Designing a helical minibinder for a pectinesterase inhibitor domain

The chemical problem at this site is that greasy and charged side chains share one mostly helical surface. A binder has to cover nonpolar patches while accommodating the acids, lysines and polar groups around them, and any polar group it strips of water needs a new partner. The target is a pectinesterase inhibitor domain-containing protein from Asteraceae, and the sequence here may be just one domain of it.

Target sequence: MVMADRKLIESTCKATPSYNLCLTTLLSNPKSSSGDVSDLGLIMVGATRVKATQAIQHIKSLYRSHPELRRSLSECAQMYIAVVKADVPSAIQALDGGQPKFAEDGMADTAVEAQACERSFSGGGAHKSPVTLTEMNKGVENTANVARAIIRMLL

Starting binder, 94 residues: DDDDELEELSDEIVAIIYGLRRYIREAAEGPSEELKKIIEALLKELIKLYKKYLKLEPDDDDRFEKEALKSVIQKMIPKVEEFLKKLKKKLKKQ

Predicted complex (target, then binder):
């Protein structure tokens, strides 16, 4: 039970691009204290799912209140549904099946989809992404990249 | 009811999308007749399940998610069809 104590969490997070995000996320989940590196990866994939789900709810709210943004928000919804329904389940299944390369691919796809949501506001011009959605897109991308870094330790 | 059936069908569709993404990556790196047949079978099943999915009426809570997944499927089908055409050409050179 001491294998996934605070020391393992800290050394794992040092290998990620966002030490503080990694540390805060893992320490807030009680399962981290008893898991190995694969379990820490699963926790971070789960955190990515939570952030993507929150983004979908925010996009839904913005869709109702900002008709001028509906095209870009619909594109964002498509990206985050792919995260929640395809990228994350495939990453979890791959980690459970001992296939970390495919789990990394799922989190790489997640980061790309968060970026694509942000870019959907550039491509027809005049309307900026709402600041709160930009913050969520960055959060999803950063959390996915932390998950990728942890998963790479299993390769 | 429709909500339970919608969720079950959504899960089946997600599994097929996952399989298509994996097998397409594999076939792009190493084309084979076996991978082509697998991708064709998954595409056929995706189209079949998509037709069922379109007929199910979501409640208000599921409406947004149904429309978003519908959009993912609509974009994916022609991309898979285009990939299969390219794959067939590569295999004829063998």

Nothing here rests on a binding measurement: every structure and every outcome is a prediction. The binder meets the target with its first and third helices and one loop residue. In each round, a script makes one or more changes to the running best, which is initially the starting design, and the variant is compared with it.

Round 1. Changing binder Arg21 to Gln is predicted to be deleterious. In the starting model, this arginine reaches from the first helix to form salt bridges with target Asp87, Asp109 and Glu113. The variant cannot be placed reliably on the target, so its contacts are unknown, but a shorter, neutral side chain is probably a poor partner for that acidic cluster. Arg21 stays.

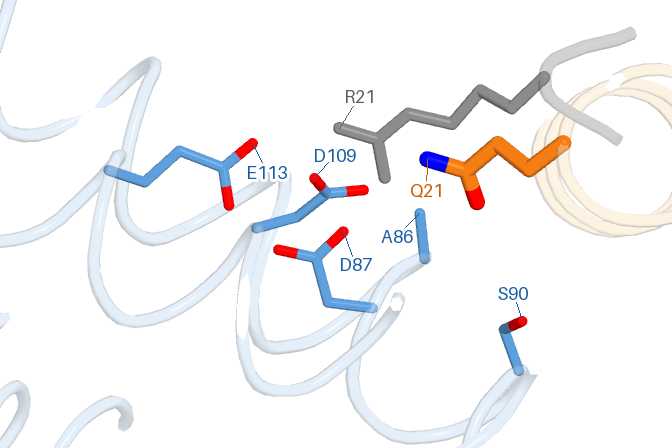
Binder Arg21 to Gln near target Asp87, Asp109 and Glu113, with the old side chain in gray, the new one in orange and target residues in blue. Dashes in these pictures mark polar contacts in a single prediction; the description keeps to bonds found in a majority of the models.

Round 2. With binder Arg22 changed to Asp, the design underperforms in silico. Arg22, also on the first helix, lies against the ring of target Phe102. No trustworthy binding geometry emerges for the variant. My inference is that aspartate, short and negatively charged, covers an aromatic ring less well than a long side chain does.

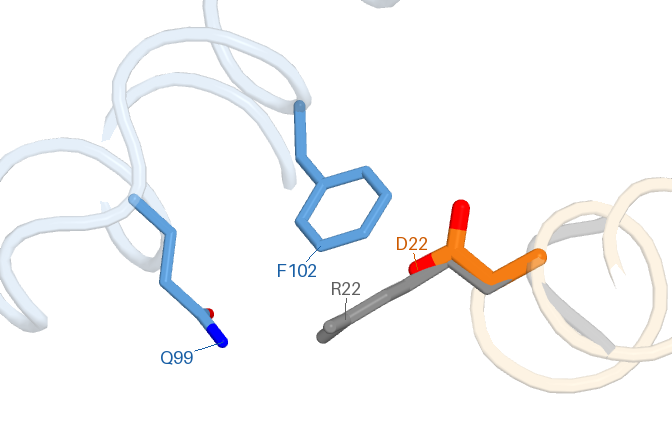
Binder Arg22 to Asp, with the variant superimposed on the earlier design's pose, beside target Gln99 and Phe102.

Round 3. Binder Ser71 to Glu is predicted to be neutral. The serine sits on the third helix and touches target Gln78. Glutamate could in principle accept a hydrogen bond from that amide, but the modelled arrangement is too uncertain to tell. The starting design remains the running best.

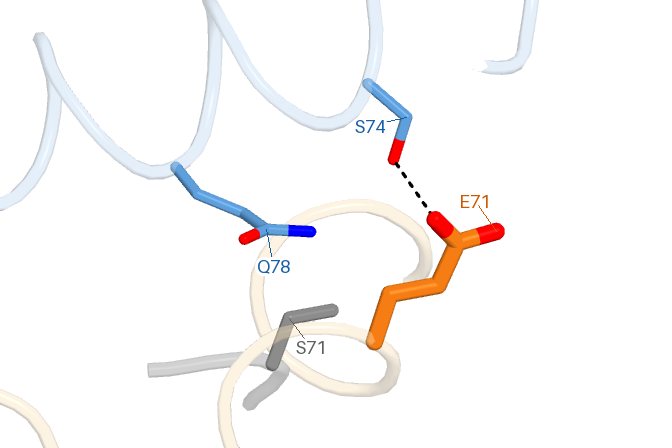
Binder Ser71 to Glu beside target Ser74 and Gln78.

Round 4. Replacing binder Tyr18 with Asp is expected to hurt. The tyrosine extends from the first helix and rests against target Ser90. The variant's position on the target is unresolved, though a small acid would plausibly give up the surface that the ring covers, and it would be costly to take out of water.

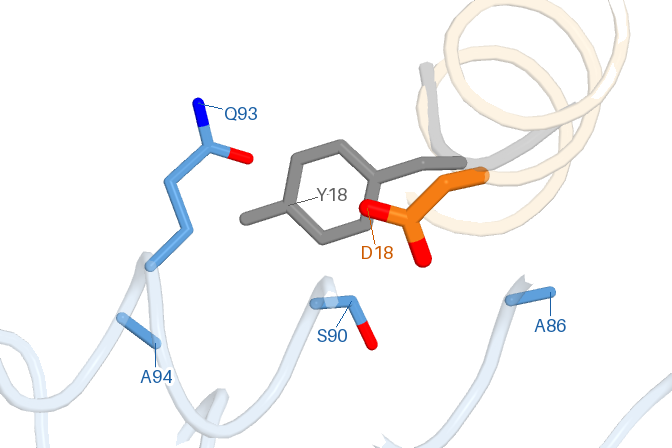
Binder Tyr18 to Asp, overlaid on the earlier design's pose, near target Ala86, Ser90, Gln93 and Ala94.

Round 5. When binder Phe64 becomes Tyr, the modelled interaction gets weaker. Phe64, on the third helix, nestles against target Lys60 and Ala77. The only addition is a hydroxyl, which may be crowded or lack a hydrogen-bond partner there. That remains a guess, because the variant yields no dependable model of the complex.

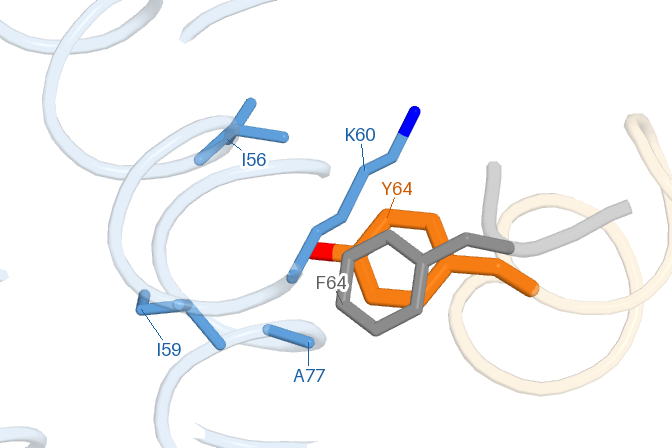
Binder Phe64 to Tyr among target Ile56, Ile59, Lys60 and Ala77.

Round 6. Binder Tyr18 to Trp leaves the predicted interaction about the same. Whether tryptophan keeps the contact with target Ser90 is unclear, since its placement is uncertain. Taken with round 4, the result suggests that a large ring suits this position better than a small acid, with no special need for the tyrosine hydroxyl. Tyr18 is retained.

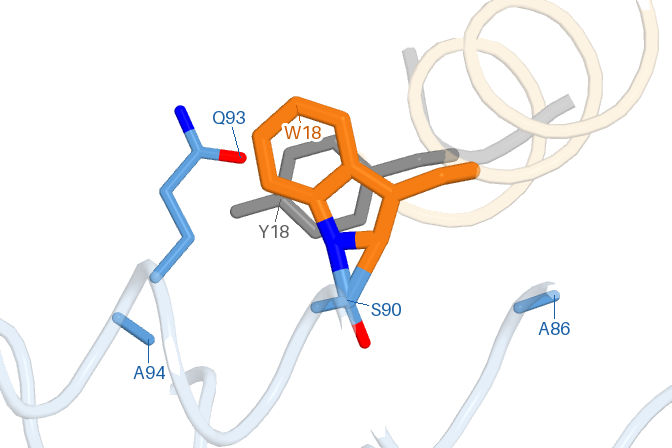
Binder Tyr18 to Trp near target Ala86, Ser90, Gln93 and Ala94.

Round 7. Changing binder Arg25 to Leu gives a predicted loss. One helical turn beyond Arg21, this arginine forms a salt bridge with target Asp109. Leucine has no charge to offer an acidic neighborhood, which is a likely explanation, although there is no reliable structure of the variant to check it against.

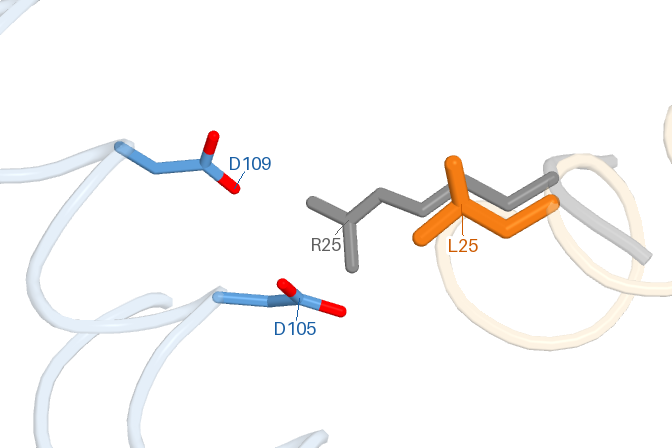
Binder Arg25 to Leu near target Asp105 and Asp109.

Round 8. Binder Ser10 to Glu is predicted to be beneficial. At this first-helix position, serine makes a hydrogen bond to target Lys85, and glutamate turns that into a salt bridge. The added reach and complementary charge probably account for the improvement, although binder Phe64 also picks up a contact with target Ile59. The Glu10 design becomes the running best.

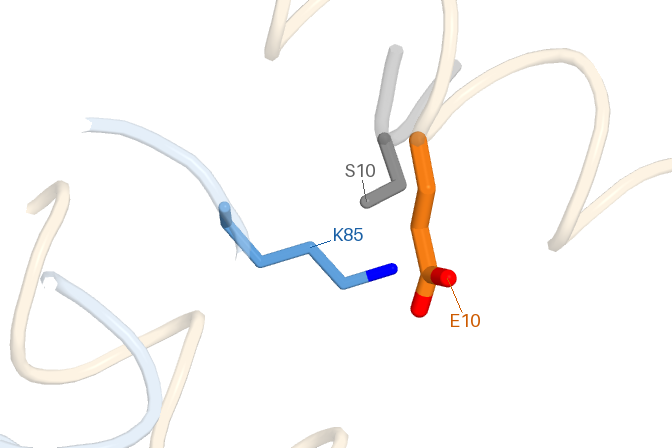
Binder Ser10 to Glu beside target Lys85.

Round 9. Binder Asp61 to Gln and Phe64 to Tyr together produce a large predicted loss. In the running best, Asp61 lies in a loop and has a backbone hydrogen bond with target Lys60, while Phe64 sits among target Ile59, Lys60, Tyr63 and Ala77. The variant has no well-defined binding mode. Tyr64 is already suspect from round 5, but the share due to Gln61 cannot be separated out. Both changes are dropped.

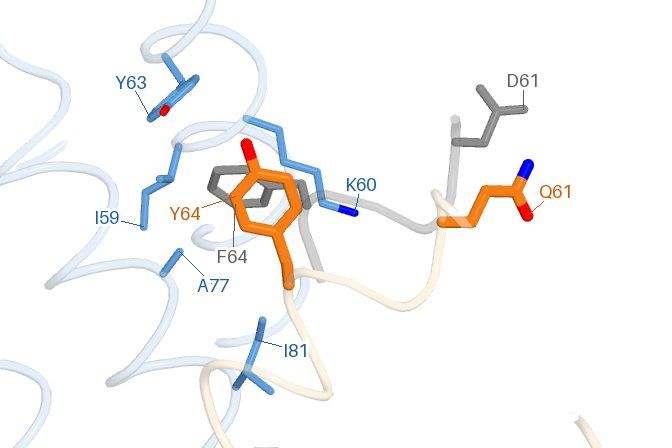
Binder Asp61 to Gln and Phe64 to Tyr, with target Ile59, Lys60, Tyr63, Ala77 and Ile81.

Round 10. With binder Leu69 changed to Phe, the modelled interaction gets much stronger. Both side chains reach from the third helix to target Ile81 and Lys85, so the contact partners alone do not explain the jump. The broader ring may cover the isoleucine and the hydrocarbon stem of the lysine more fully. The gain comes even though binder Arg25 loses its salt bridge with target Asp109. Phe69 joins Glu10 in the running best.

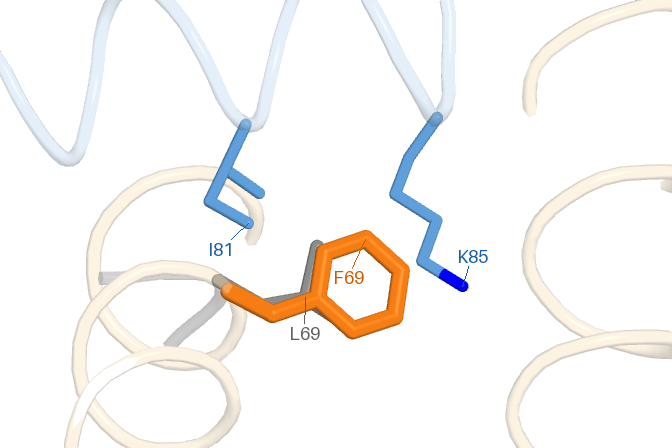
Binder Leu69 to Phe against target Ile81 and Lys85.

Round 11. Binder Phe64 to Leu makes little predicted difference. Leucine keeps the contacts with target Lys60, Tyr63 and Ala77 but no longer reaches Ile59, and binder Glu65 loses a hydrogen bond to target Gln57. Since leucine is tolerated here and tyrosine fares poorly, nonpolar character seems to matter more than aromaticity. Phe64 stays.

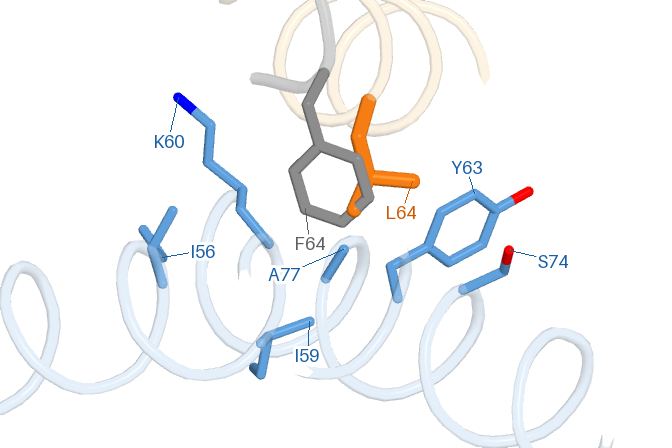
Binder Phe64 to Leu among target Ile59, Lys60, Tyr63 and Ala77.

Round 12. Binder Arg21 to Gln, now on the design carrying Glu10 and Phe69, is predicted to be strongly deleterious. Here arginine touches target Ala86, hydrogen-bonds to Ser90 and forms salt bridges with Asp87 and Asp109. Glutamine keeps only the bond to Ser90. Binder Arg25 regains its salt bridge with Asp109, but that is evidently not enough, which supports the charge argument from round 1.

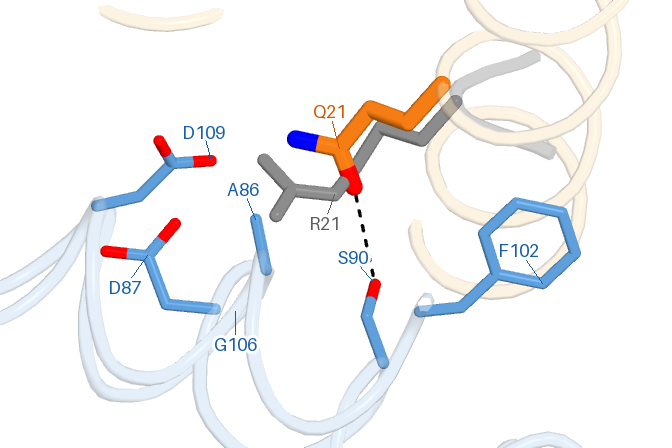
Binder Arg21 to Gln near target Ala86, Asp87, Ser90 and Asp109.

Round 13. The pairing of binder Glu10 to Asp with Arg22 to Gln is predicted to be neutral. Asp10 still forms the salt bridge with target Lys85, and Gln22 still lies against target Phe102. This suggests that a shorter acid can serve at position 10 and that position 22 may not need a positive charge, although opposing effects could be cancelling. The running best is unchanged.

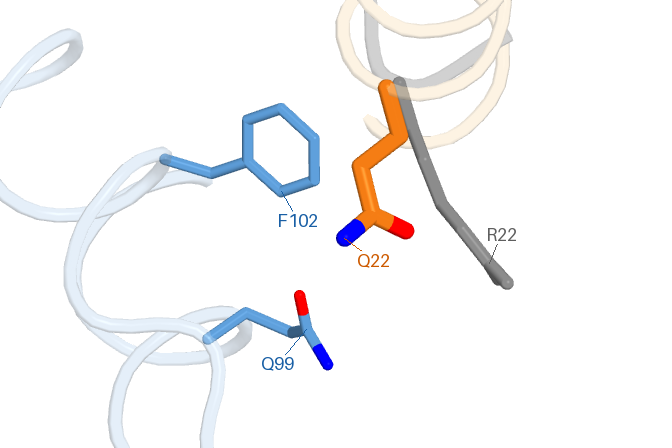
Binder Arg22 to Gln beside target Gln99 and Phe102.

Round 14. Combining binder Arg21 to Gln with Val72 to Ala underperforms in silico by a wide margin. Gln21 only grazes target Asp87, and the arginine's salt bridges are gone. On the third helix, Val72 fits against target Gln78, Ile81 and Ala82, whereas alanine just brushes Gln78. Binder Val14 and Ile17 also lose contact with target Pro89 and Ala86, respectively. New contacts from binder Arg25 to target Asp109 and from binder Lys75 to target Gln78 do not compensate. Gln21 alone gives a large predicted loss in round 12, so the cost of Ala72 is unknown.

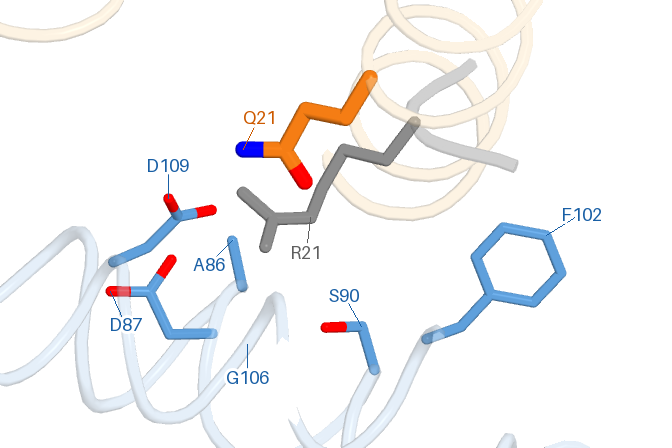
Binder Arg21 to Gln with target Ala86, Asp87, Ser90 and Asp109.

Round 15. Changing binder Arg21 to Lys is expected to hurt. Lysine preserves the salt bridges with target Asp87 and Asp109 but gives up the Ser90 hydrogen bond and the Ala86 contact. Binder Ile17 also loses touch with Ala86, and binder Lys66 comes close to the like charge of target Lys85. The predicted loss is smaller than with glutamine in round 12, so charge appears to do part of the job. Arginine's broad, flat guanidinium group, able to donate hydrogen bonds in several directions, probably does the rest.

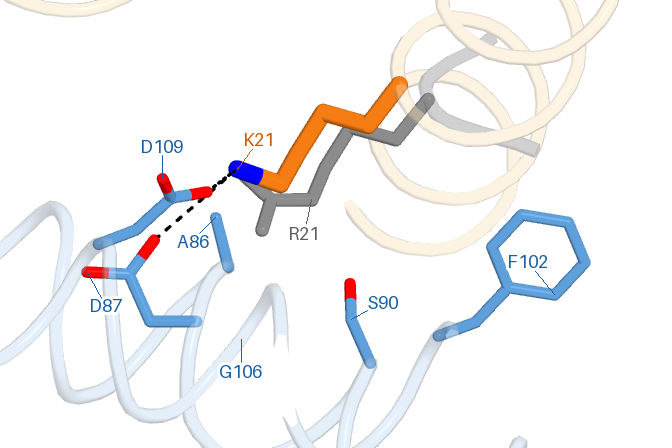
Binder Arg21 to Lys near target Ala86, Asp87, Ser90 and Asp109.

Round 16. Binder Arg22 to Lys together with Ser71 to Lys gives a predicted gain. Lys22 rests on target Phe102, as the arginine does. Lys71 keeps serine's contact with target Gln78 and adds a hydrogen bond to target Ser74. That new bond is a plausible contributor, but neither change is tested alone, so the credit belongs to the pair. Both are carried forward.

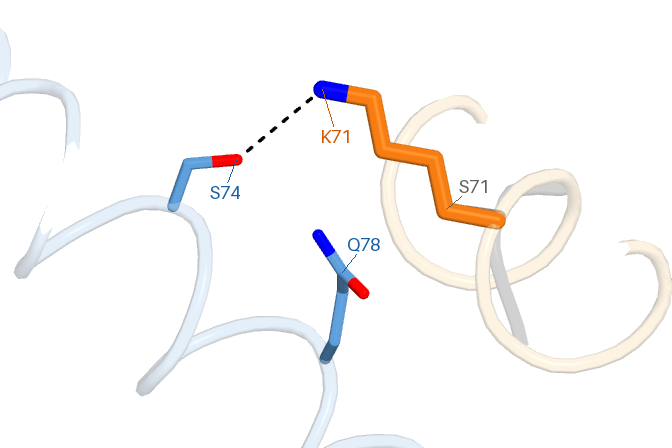
Binder Ser71 to Lys beside target Ser74 and Gln78.

The best design overall is the one from round 16, carrying Ser10 to Glu, Arg22 to Lys, Leu69 to Phe and Ser71 to Lys. It far outperforms the starting design in silico, and its interface is modelled with confidence.

Final sequence: DDDDELEELEDEIVAIIYGLRKYIREAAEGPSEELKKIIEALLKELIKLYKKYLKLEPDDDDRFEKEAFKKVIQKMIPKVEEFLKKLKKKLKKQ

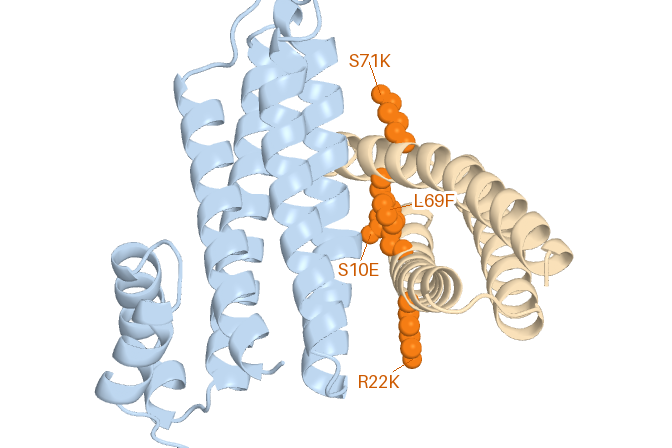
The whole final complex, with the target in pale blue, the binder in pale orange and the side chains that differ from the start as orange spheres.

So what does this target want from a binder? On the first helix, the predictions favor arginine at position 21, where it engages target Asp87, Asp109 and Ser90, and an acid at position 10 to pair with target Lys85. They favor a large aromatic residue at 18 and a long side chain at 22, both against target Phe102 in the final model. Arginine is preferred to leucine at 25, where it ends up paired with target Asp105, though close to the like charge of target Lys101.

On the third helix, the predictions favor phenylalanine at 69, over target Ile81 and Lys85, and phenylalanine or leucine at 64, by target Lys60, Tyr63 and Ala77. Binder Ala68 and Val72 complete this largely nonpolar strip in the model, though their individual importance is untested. Lysine at 71, reaching target Ser74, is supported only in combination with Lys22.

The changes to avoid, by the same predictions, are glutamine or even lysine at binder position 21, aspartate at 18 or 22, leucine at 25 and tyrosine at 64.